# Antibody Fv variants against the Mu-like prophage FluMu N-terminal domain-containing protein

Target, the Mu-like prophage FluMu N-terminal domain-containing protein: MTDNTVRVRVAGSQFRFDREQFTRDDTLEVLERVAAKHPNTLEPVDSDDGDEEDDDIEPIPEDELDPHPSELTVDELETRLGNVDDLELLHGILEAEQSNKKRDTAVDSITGRLAELEG

Starting Fv: VH: EVQLVQSGAEVKKPGASVKVSCKASGYTSTYKFMHWVRQAPGQGLEWIGGILMAAGTAYYRRKFQGRVTMTADTSTSTVYMELSSLRSEDTAVYYCARTRRKRGKVILAFAYWGQGTLVTVSS VL: DVQVTQSPSSLSASVGDRVTITCRSSQSYSSRNPRRGLSWYLHKPGKAPQLLIYDISSLESGVPDRFSGSGSGTDFTLTISSLQPEDFATYYCLQKYGSLYTFGQGTKVEIK

The two are predicted to dock like this:
């Protein structure tokens, strides 16, 4: 039996492997038989994805934010940000804050979360 | 195709400041971070900091805190790094570098690099 | 700050050799650090660094498959299965932890 590995992407909401948790669109190397056991959660990664895969971010529109950041104190916003991994949502929140109250500490909290996730 | 084009070489005296630019061309979103990395002669690569272009918010390695300022001009897709109170140890090639995004996640690695800018600090 | 230490600092090898380079981080990757920001670069004098491996083991497009990455926790390895003439260069690992990036000190691979 070969020990061939395959690079896979998490297509479900999350996947736990080797005592680590992976979220949607994370990639990892697994044995082919591990990928075969999880066909609905793991999908093969196509290696022809060079510069053409440098997707732009499309922020969530301000009127679709619920709650809007202006409805929250900075402390409440920071608590919300800790539970958000979606870059389009975070950029939507950033644009909304900058276009409304533009609180320095709020902007710093939002950009700090972005720096953790994409910086 | 993303390209990062940096400003030309600089010669400075100790105590001066230098400002290096990095212009992104091709399709480039203002929502991405731009990073700065340097290499002094005979030394390894050293990350200086990064800036989120859309917000103008920057994050610096502690060693550079207080001497470095990064700014962005979103209308020209250009970022700047200014290093003040220059010393001879600041002689280096300075690079801008950028991550890329794929399927809602950023690949946390520098896929794109500028050509480098030599900054020489000498008496 | 995170400390990242590569070993060896330099090595001499011949074309066709298997080369391994290790990178040790003072901070472990865990569920508390959900983003995997460990990557490997090749750097030659006069040229910009080149990304080889991202997310510990993912091969960058256009990079030959003789390069591979592995590791977990605090210990990571770049392997070149059969060294080629164009592979004589300095190699760096890079770790992201929080909002910050830290390079290893580099490993110079020289021709024997």
């Amino acid at each position: 039996m070969t020990d061939n590995t395959v690079r896979v992407r998490v297509a479900g909401s999350q996947f736990r492997f080797d005592r680590e948790q992976f979220t949607r669109d994370d990639t990892l190397e697994v044995l082919e038989r591990v990928a075969a056991k999880h066909p609905n959660t793991l999908e093969p990664v196509d290696s022809d994805d060079g510069d053409e895969e440098d997707d732009d971010i499309e922020p969530i529109p301000e009127d679709e934010l619920d709650p809007h950041p202006s409805e929250l104190t900075v402390d409440e916003l920071e608590t919300r940000l800790g539970n958000v991994d979606d870059l389009e949502l975070l950029h939507g929140i950033l644009e909304a804050e900058q276009s409304n109250k533009k609180r320095d500490t709020a902007v710093d909290s939002i950009t700090g979360r972005l720096a953790e996730l994409e910086g | 195709e993303v390209q990062l084009v940096q400003s030309g070489a600089e010669v400075k005296k100790p105590g001066a400041s230098v400002k290096v630019s990095c212009k992104a061309s091709g399709y480039t979103s203002t929502y991405k971070f731009m990073h700065w990395v340097r290499q002094a002669p005979g030394q390894g690569l050293e990350w200086i900091g990064g800036i989120l272009m859309a917000a103008g918010t920057a994050y610096y390695r502690r060693k550079f805190q207080g001497r470095v300022t990064m700014t962005a001009d979103t209308s020209t897709s250009t970022v700047y790094m200014e290093l003040s109170s220059l010393r001879s140890e600041d002689t280096a090639v300075y690079y801008c570098a950028r991550t890329r995004r794929k399927r809602g996640k950023v690949i946390l690695a520098f896929a794109y690099w500028g050509q480098g800018t030599l900054v020489t600090v000498s008496s | 700050d995170v400390q990242v230490t590569q070993s060896p600092s330099s090595l001499s090898a011949s074309v066709g050799d298997r080369v391994t380079i290790t990178c040790r981080s003072s901070q472990s990757y865990s569920s508390r650090n959900p983003r995997r920001g460990l990557s490997w670069y090749l750097h030659k004098p006069g040229k910009a660094p080149q990304l080889l491996i991202y997310d510990i083991s993912s091969l960058e497009s256009g990079v030959p498959d003789r390069f591979s990455g592995s590791g977990s926790g605090t210990d990571f390895t770049l392997t070149i299965s059969s060294l080629q003439p164009e592979d004589f260069a300095t190699y760096y690992c890079l770790q992201k932890y929080g909002s910050l990036y830290t390079f290893g000190q580099g490993t110079k691979v020289e021709i024997k």

All structures and binding effects described here are predicted rather than measured. Numbering is sequential along each chain; H: and L: mark the binder's heavy and light chains, and unprefixed residues are the target's.

1. Predicted binding under H:H35Y is preserved, and the starting design remains the parent, the best design so far. In CDR-H1, H:His35 rests against the terminal Gly119, whereas the larger tyrosine only grazes Glu118. L:Tyr101 loses its hydrogen bond to Gly119 while L:Arg32 gains contacts with Arg113 and Glu116, shifts that may offset each other.

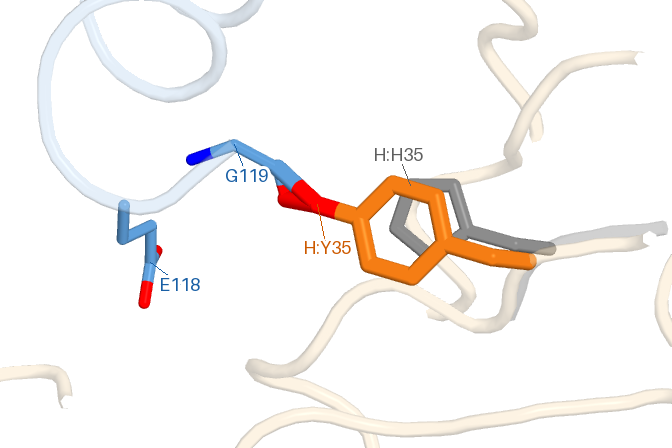
H:H35Y near Glu118 and Gly119, with the old side chain gray, the new one orange and target residues blue. Throughout, dashed lines are the polar contacts of just the one model drawn; some don't hold up in repeat predictions, and the text doesn't count them.

2. With H:R100Y in place, the modelled target is engaged about as well as by the parent, which is retained. H:Arg100 in CDR-H3 lies against Asp54, which the tyrosine hardly reaches, and H:Lys105 loses its hydrogen bond to Thr23. Neither contact appears essential.

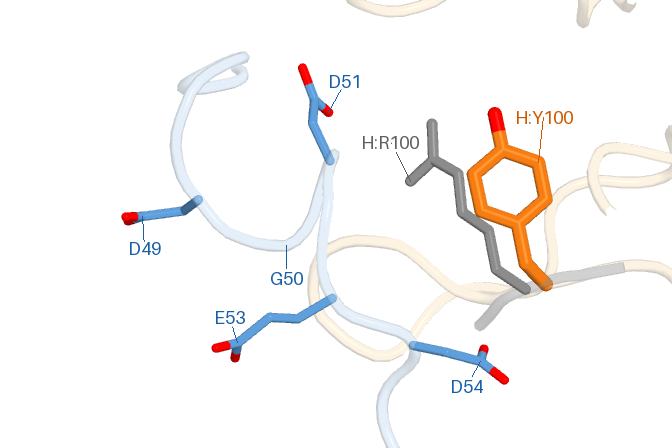
H:R100Y with Asp49, Gly50, Asp51, Glu53 and Asp54.

3. Adding H:K32Y and L:R35F is expected to tighten binding, and both changes carry forward. H:Lys32 in CDR-H1 gives up a salt bridge with Asp54 and a hydrogen bond to the Asp55 backbone, while L:Arg35 in CDR-L1 gives up a salt bridge with Asp26. Neither aromatic replacement makes a lasting contact here, so the contacts do not explain the gain, and neither change can be credited alone.

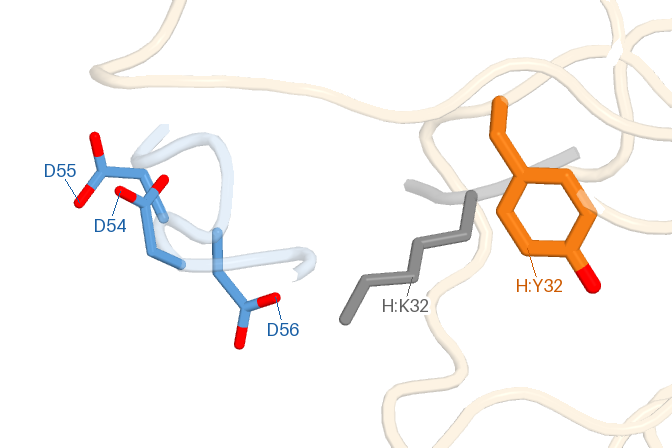
H:K32Y with Asp54, Asp55 and Asp56.

4. The computed effect of L:Y101W on binding is positive, and this variant becomes the parent. Both CDR-L3 side chains lie against Gly119 and hydrogen-bond to its backbone. With tryptophan, L:Lys96 also bonds to that backbone and H:Val106 meets Leu87. The broader ring may seat the target's terminus better while still donating a hydrogen bond.

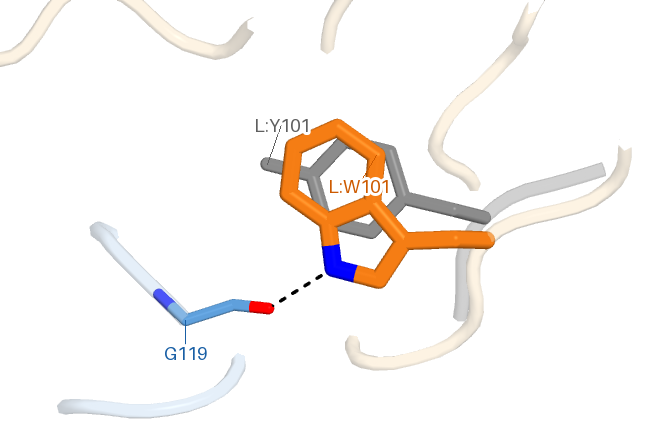
L:Y101W beside Gly119.

5. Following H:Y27M and L:K96Y, predicted binding is far worse than the parent's, and both are dropped. H:Tyr27 in CDR-H1 contacts Asp54 and Asp56, whereas methionine only brushes Glu53 and Asp54. In CDR-L3, L:Tyr96 keeps the lysine's hydrogen bond to the Ala115 backbone but exchanges the one to Gly119 for packing. A bulky neutral ring may suit this acidic end of the target poorly, although the changes are not tested separately.

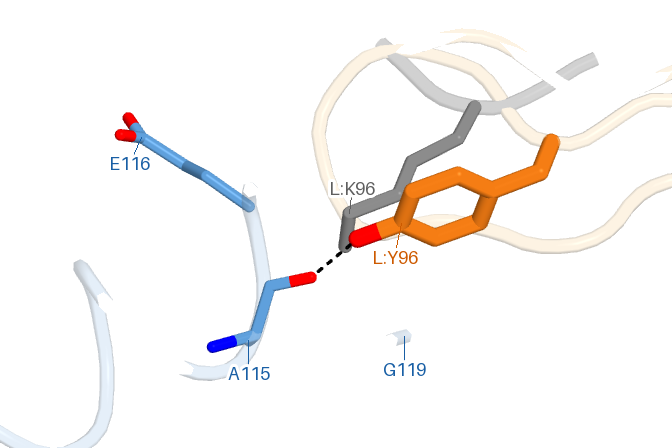
L:K96Y with Ala115, Glu116 and Gly119.

6. Modelled binding under H:Y32F is essentially preserved, and the parent stays. In this parent, H:Tyr32 hydrogen-bonds to the Asp55 backbone. Phenylalanine lacks the hydroxyl and only skims Asp54 and Asp55, suggesting that the bond contributes little.

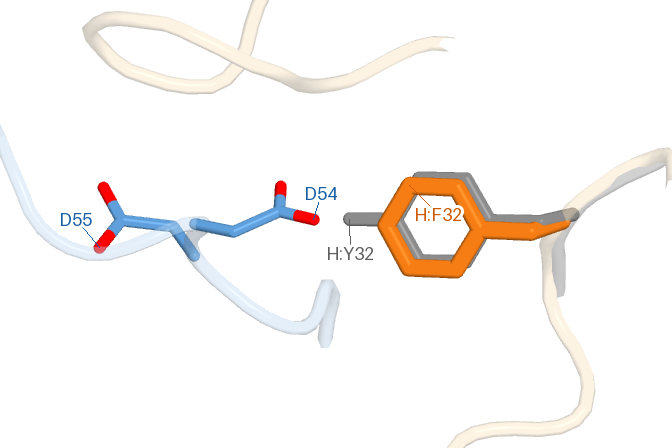
H:Y32F with Asp54 and Asp55.

7. With H:R100K and L:W101Y in place, predicted engagement is worse than the parent's, and neither is kept. H:Arg100, now paired with Glu52, gives way to a lysine that pairs with Glu53 and touches Asp54. L:Tyr101 retains the Gly119 contacts, but L:Lys96 loses its bond to that residue. This mirrors trial 4 and points to the loss of tryptophan, without excluding an effect of H:R100K.

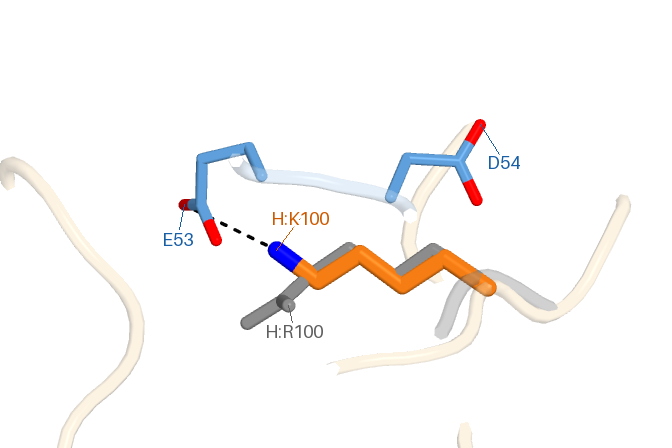
H:R100K with Glu53 and Asp54, the old binder overlaid on the new pose.

8. Adding H:A55Q is expected to weaken binding, so the parent stands. H:Ala55 in CDR-H2 sits against Leu94, and glutamine extends the contact to Val107 and Thr111. Placing a long polar side chain against this largely nonpolar helical surface may cost more than the extra packing returns.

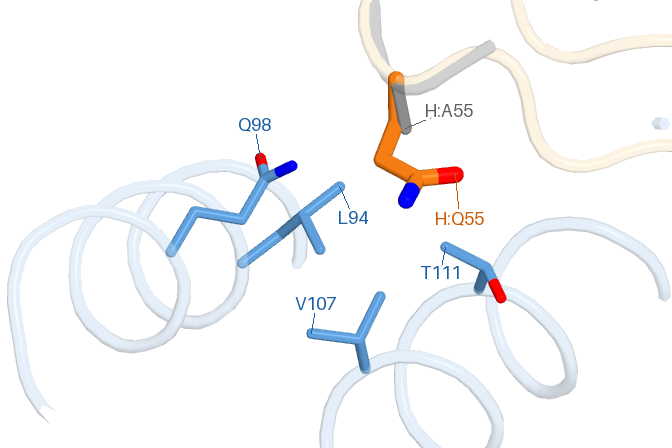
H:A55Q with Leu94, Gln98, Val107 and Thr111, the old binder overlaid on the new pose.

9. The computed outcome of H:Y27W with H:Y59P is about level with the parent, which is retained. Tryptophan keeps the Asp56 contact but loses Asp54. In CDR-H2, proline still touches Ala115 but forfeits the hydrogen bonds of H:Tyr59 to Thr111 and Gly112. These bonds seem dispensable, unless one change compensates for the other.

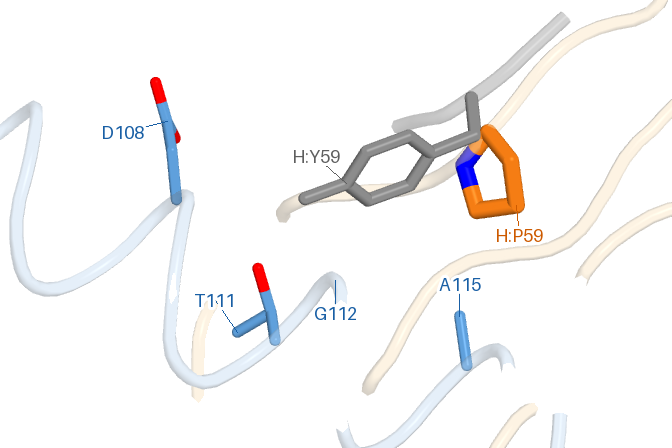
H:Y59P with Asp108, Thr111, Gly112 and Ala115.

10. Following H:Y112V and L:S99N, the target is predicted to be bound about equally well, and neither carries forward. H:Tyr112 in CDR-H3 has only a marginal contact with Asp54, which valine lacks. In CDR-L3, asparagine rests on Ala115 as serine does, so little shifts at either site.

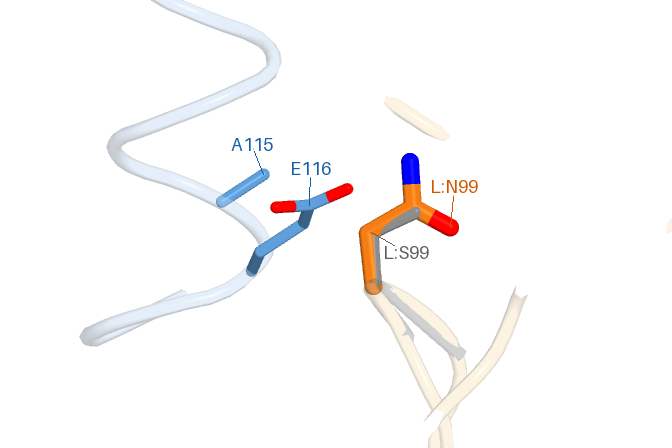
L:S99N with Ala115 and Glu116, the old binder overlaid on the new pose.

11. Predicted binding under H:Y27H is maintained, leaving the parent in place. Histidine scarcely reaches Asp55 and loses the tyrosine's contacts with Asp54 and Asp56, while H:Arg98 gains a salt bridge with Asp55. This tolerance suggests that L:K96Y is the likelier source of the large loss in trial 5.

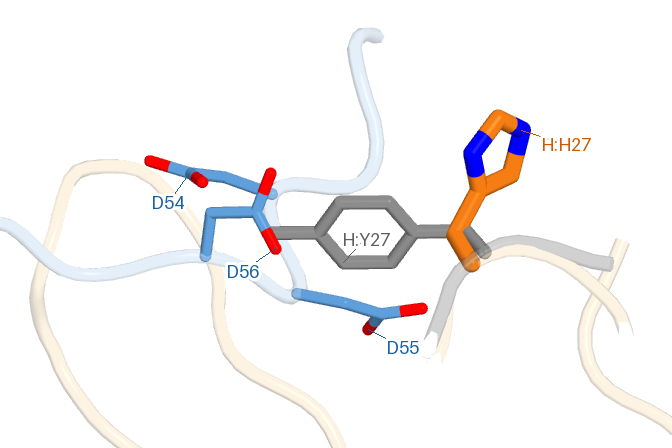
H:Y27H with Asp54, Asp55 and Asp56.

12. Adding H:Y32F and H:G104S is expected to make little difference to binding, and the parent stays. Hydrogen bonds to Asp55 from H:Tyr32 and from the H:Gly104 backbone in CDR-H3 both disappear, and the serine only grazes Leu87. As in trial 6, bonding to this loop residue appears negotiable.

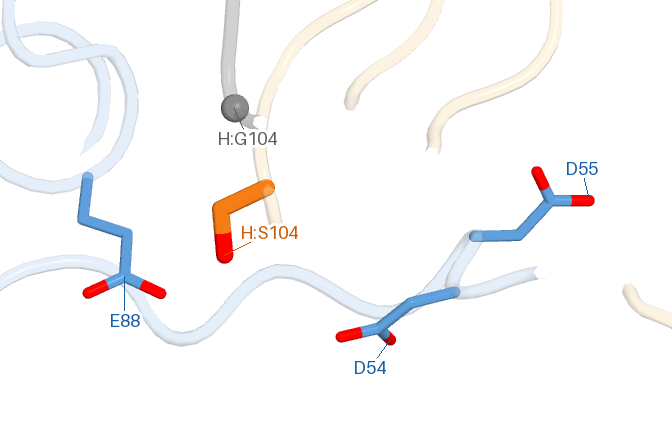
H:G104S with Asp54, Asp55 and Glu88.

13. The computed effect of H:Y27F with L:S99V is roughly neutral, and neither is adopted. Phenylalanine keeps only a faint contact with Asp56, while H:Arg98 and H:Arg101 gain polar contacts with Asp55 that may compensate. Valine meets Ala115 as serine and asparagine do, so this contact seems not to need a polar side chain.

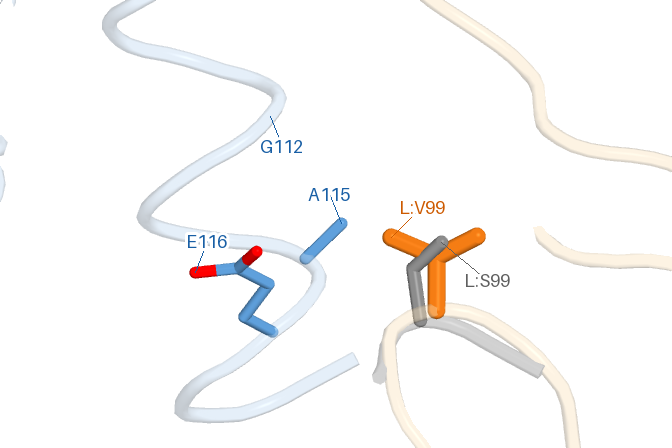
L:S99V with Gly112, Ala115 and Glu116, the old binder overlaid on the new pose.

14. Following H:V106H and L:R32S, the target is predicted to be bound better than by the parent, and both are kept. In CDR-H3, histidine preserves the valine's packing against Leu87 and Glu118 and adds a hydrogen bond to the Glu118 backbone. H:His35 gains a bond to the Gly119 backbone, while H:Tyr59 loses its bonds to Thr111. Neither L:Arg32 nor its replacement in CDR-L1 holds a consistent contact. Firmer anchoring of the terminus is a plausible cause, but neither change is isolated.

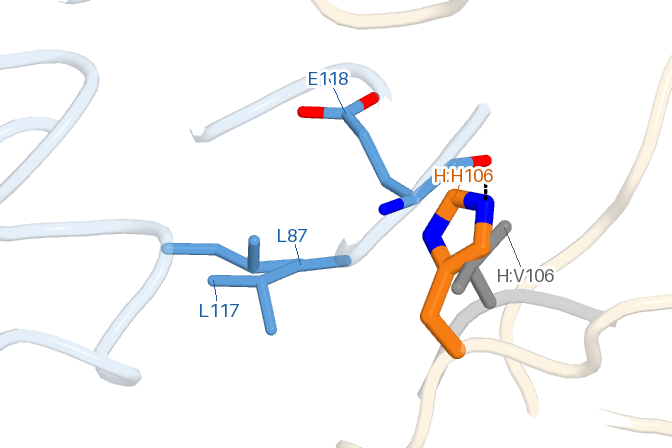
H:V106H with Leu87, Leu117 and Glu118.

The best design is the trial 14 variant, which carries H:K32Y, H:V106H, L:R32S, L:R35F and L:Y101W. Its interface is modelled with confidence, and its predicted binding is far better than that of the starting Fv.

Final Fv: VH: EVQLVQSGAEVKKPGASVKVSCKASGYTSTYYFMHWVRQAPGQGLEWIGGILMAAGTAYYRRKFQGRVTMTADTSTSTVYMELSSLRSEDTAVYYCARTRRKRGKHILAFAYWGQGTLVTVSS VL: DVQVTQSPSSLSASVGDRVTITCRSSQSYSSSNPFRGLSWYLHKPGKAPQLLIYDISSLESGVPDRFSGSGSGTDFTLTISSLQPEDFATYYCLQKYGSLWTFGQGTKVEIK

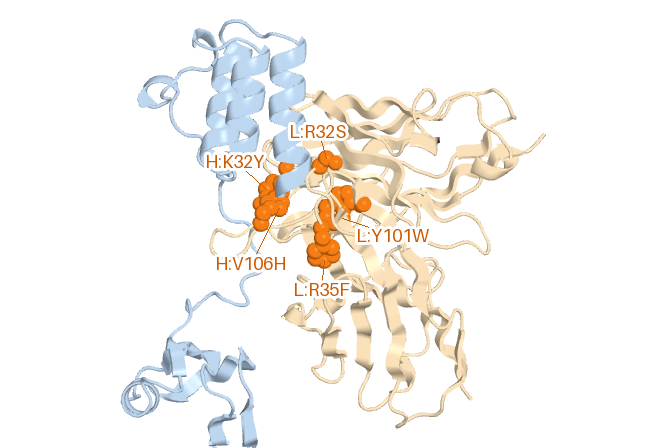
The final complex, with the target pale blue, the binder pale orange and side chains that differ from the start as orange spheres.

The predictions favor a binder that surrounds the target's last helix and terminal Gly119 with rings and hydrogen-bond donors. H:Phe33 packs along this stretch, while H:His35, H:His106, L:Lys96 and L:Trp101 bond to its backbone; the preference for tryptophan over tyrosine at L:101 is the best isolated. H:Tyr31, H:Leu52 and the small H:Ala55 cover the helix bearing His91, Leu94 and Glu95. H:Arg98 and the CDR-H3 segment from H:Arg101 to H:Gly104 meet the acidic loop through charge and backbone hydrogen bonds. Many of these positions are never varied, so their roles rest on modelled contacts alone.

The predictions tolerate various aromatic residues at H:27, tyrosine or phenylalanine at H:32, and modestly sized polar or nonpolar residues at L:99. They disfavor glutamine at H:55 and, strongly, the pairing of H:Y27M with L:K96Y. Positive charge is not uniformly favored despite the target's acidity: L:Lys96 appears worth keeping, yet aromatic residues at H:32 and L:35 together are preferred to the salt-bridging lysine and arginine they replace.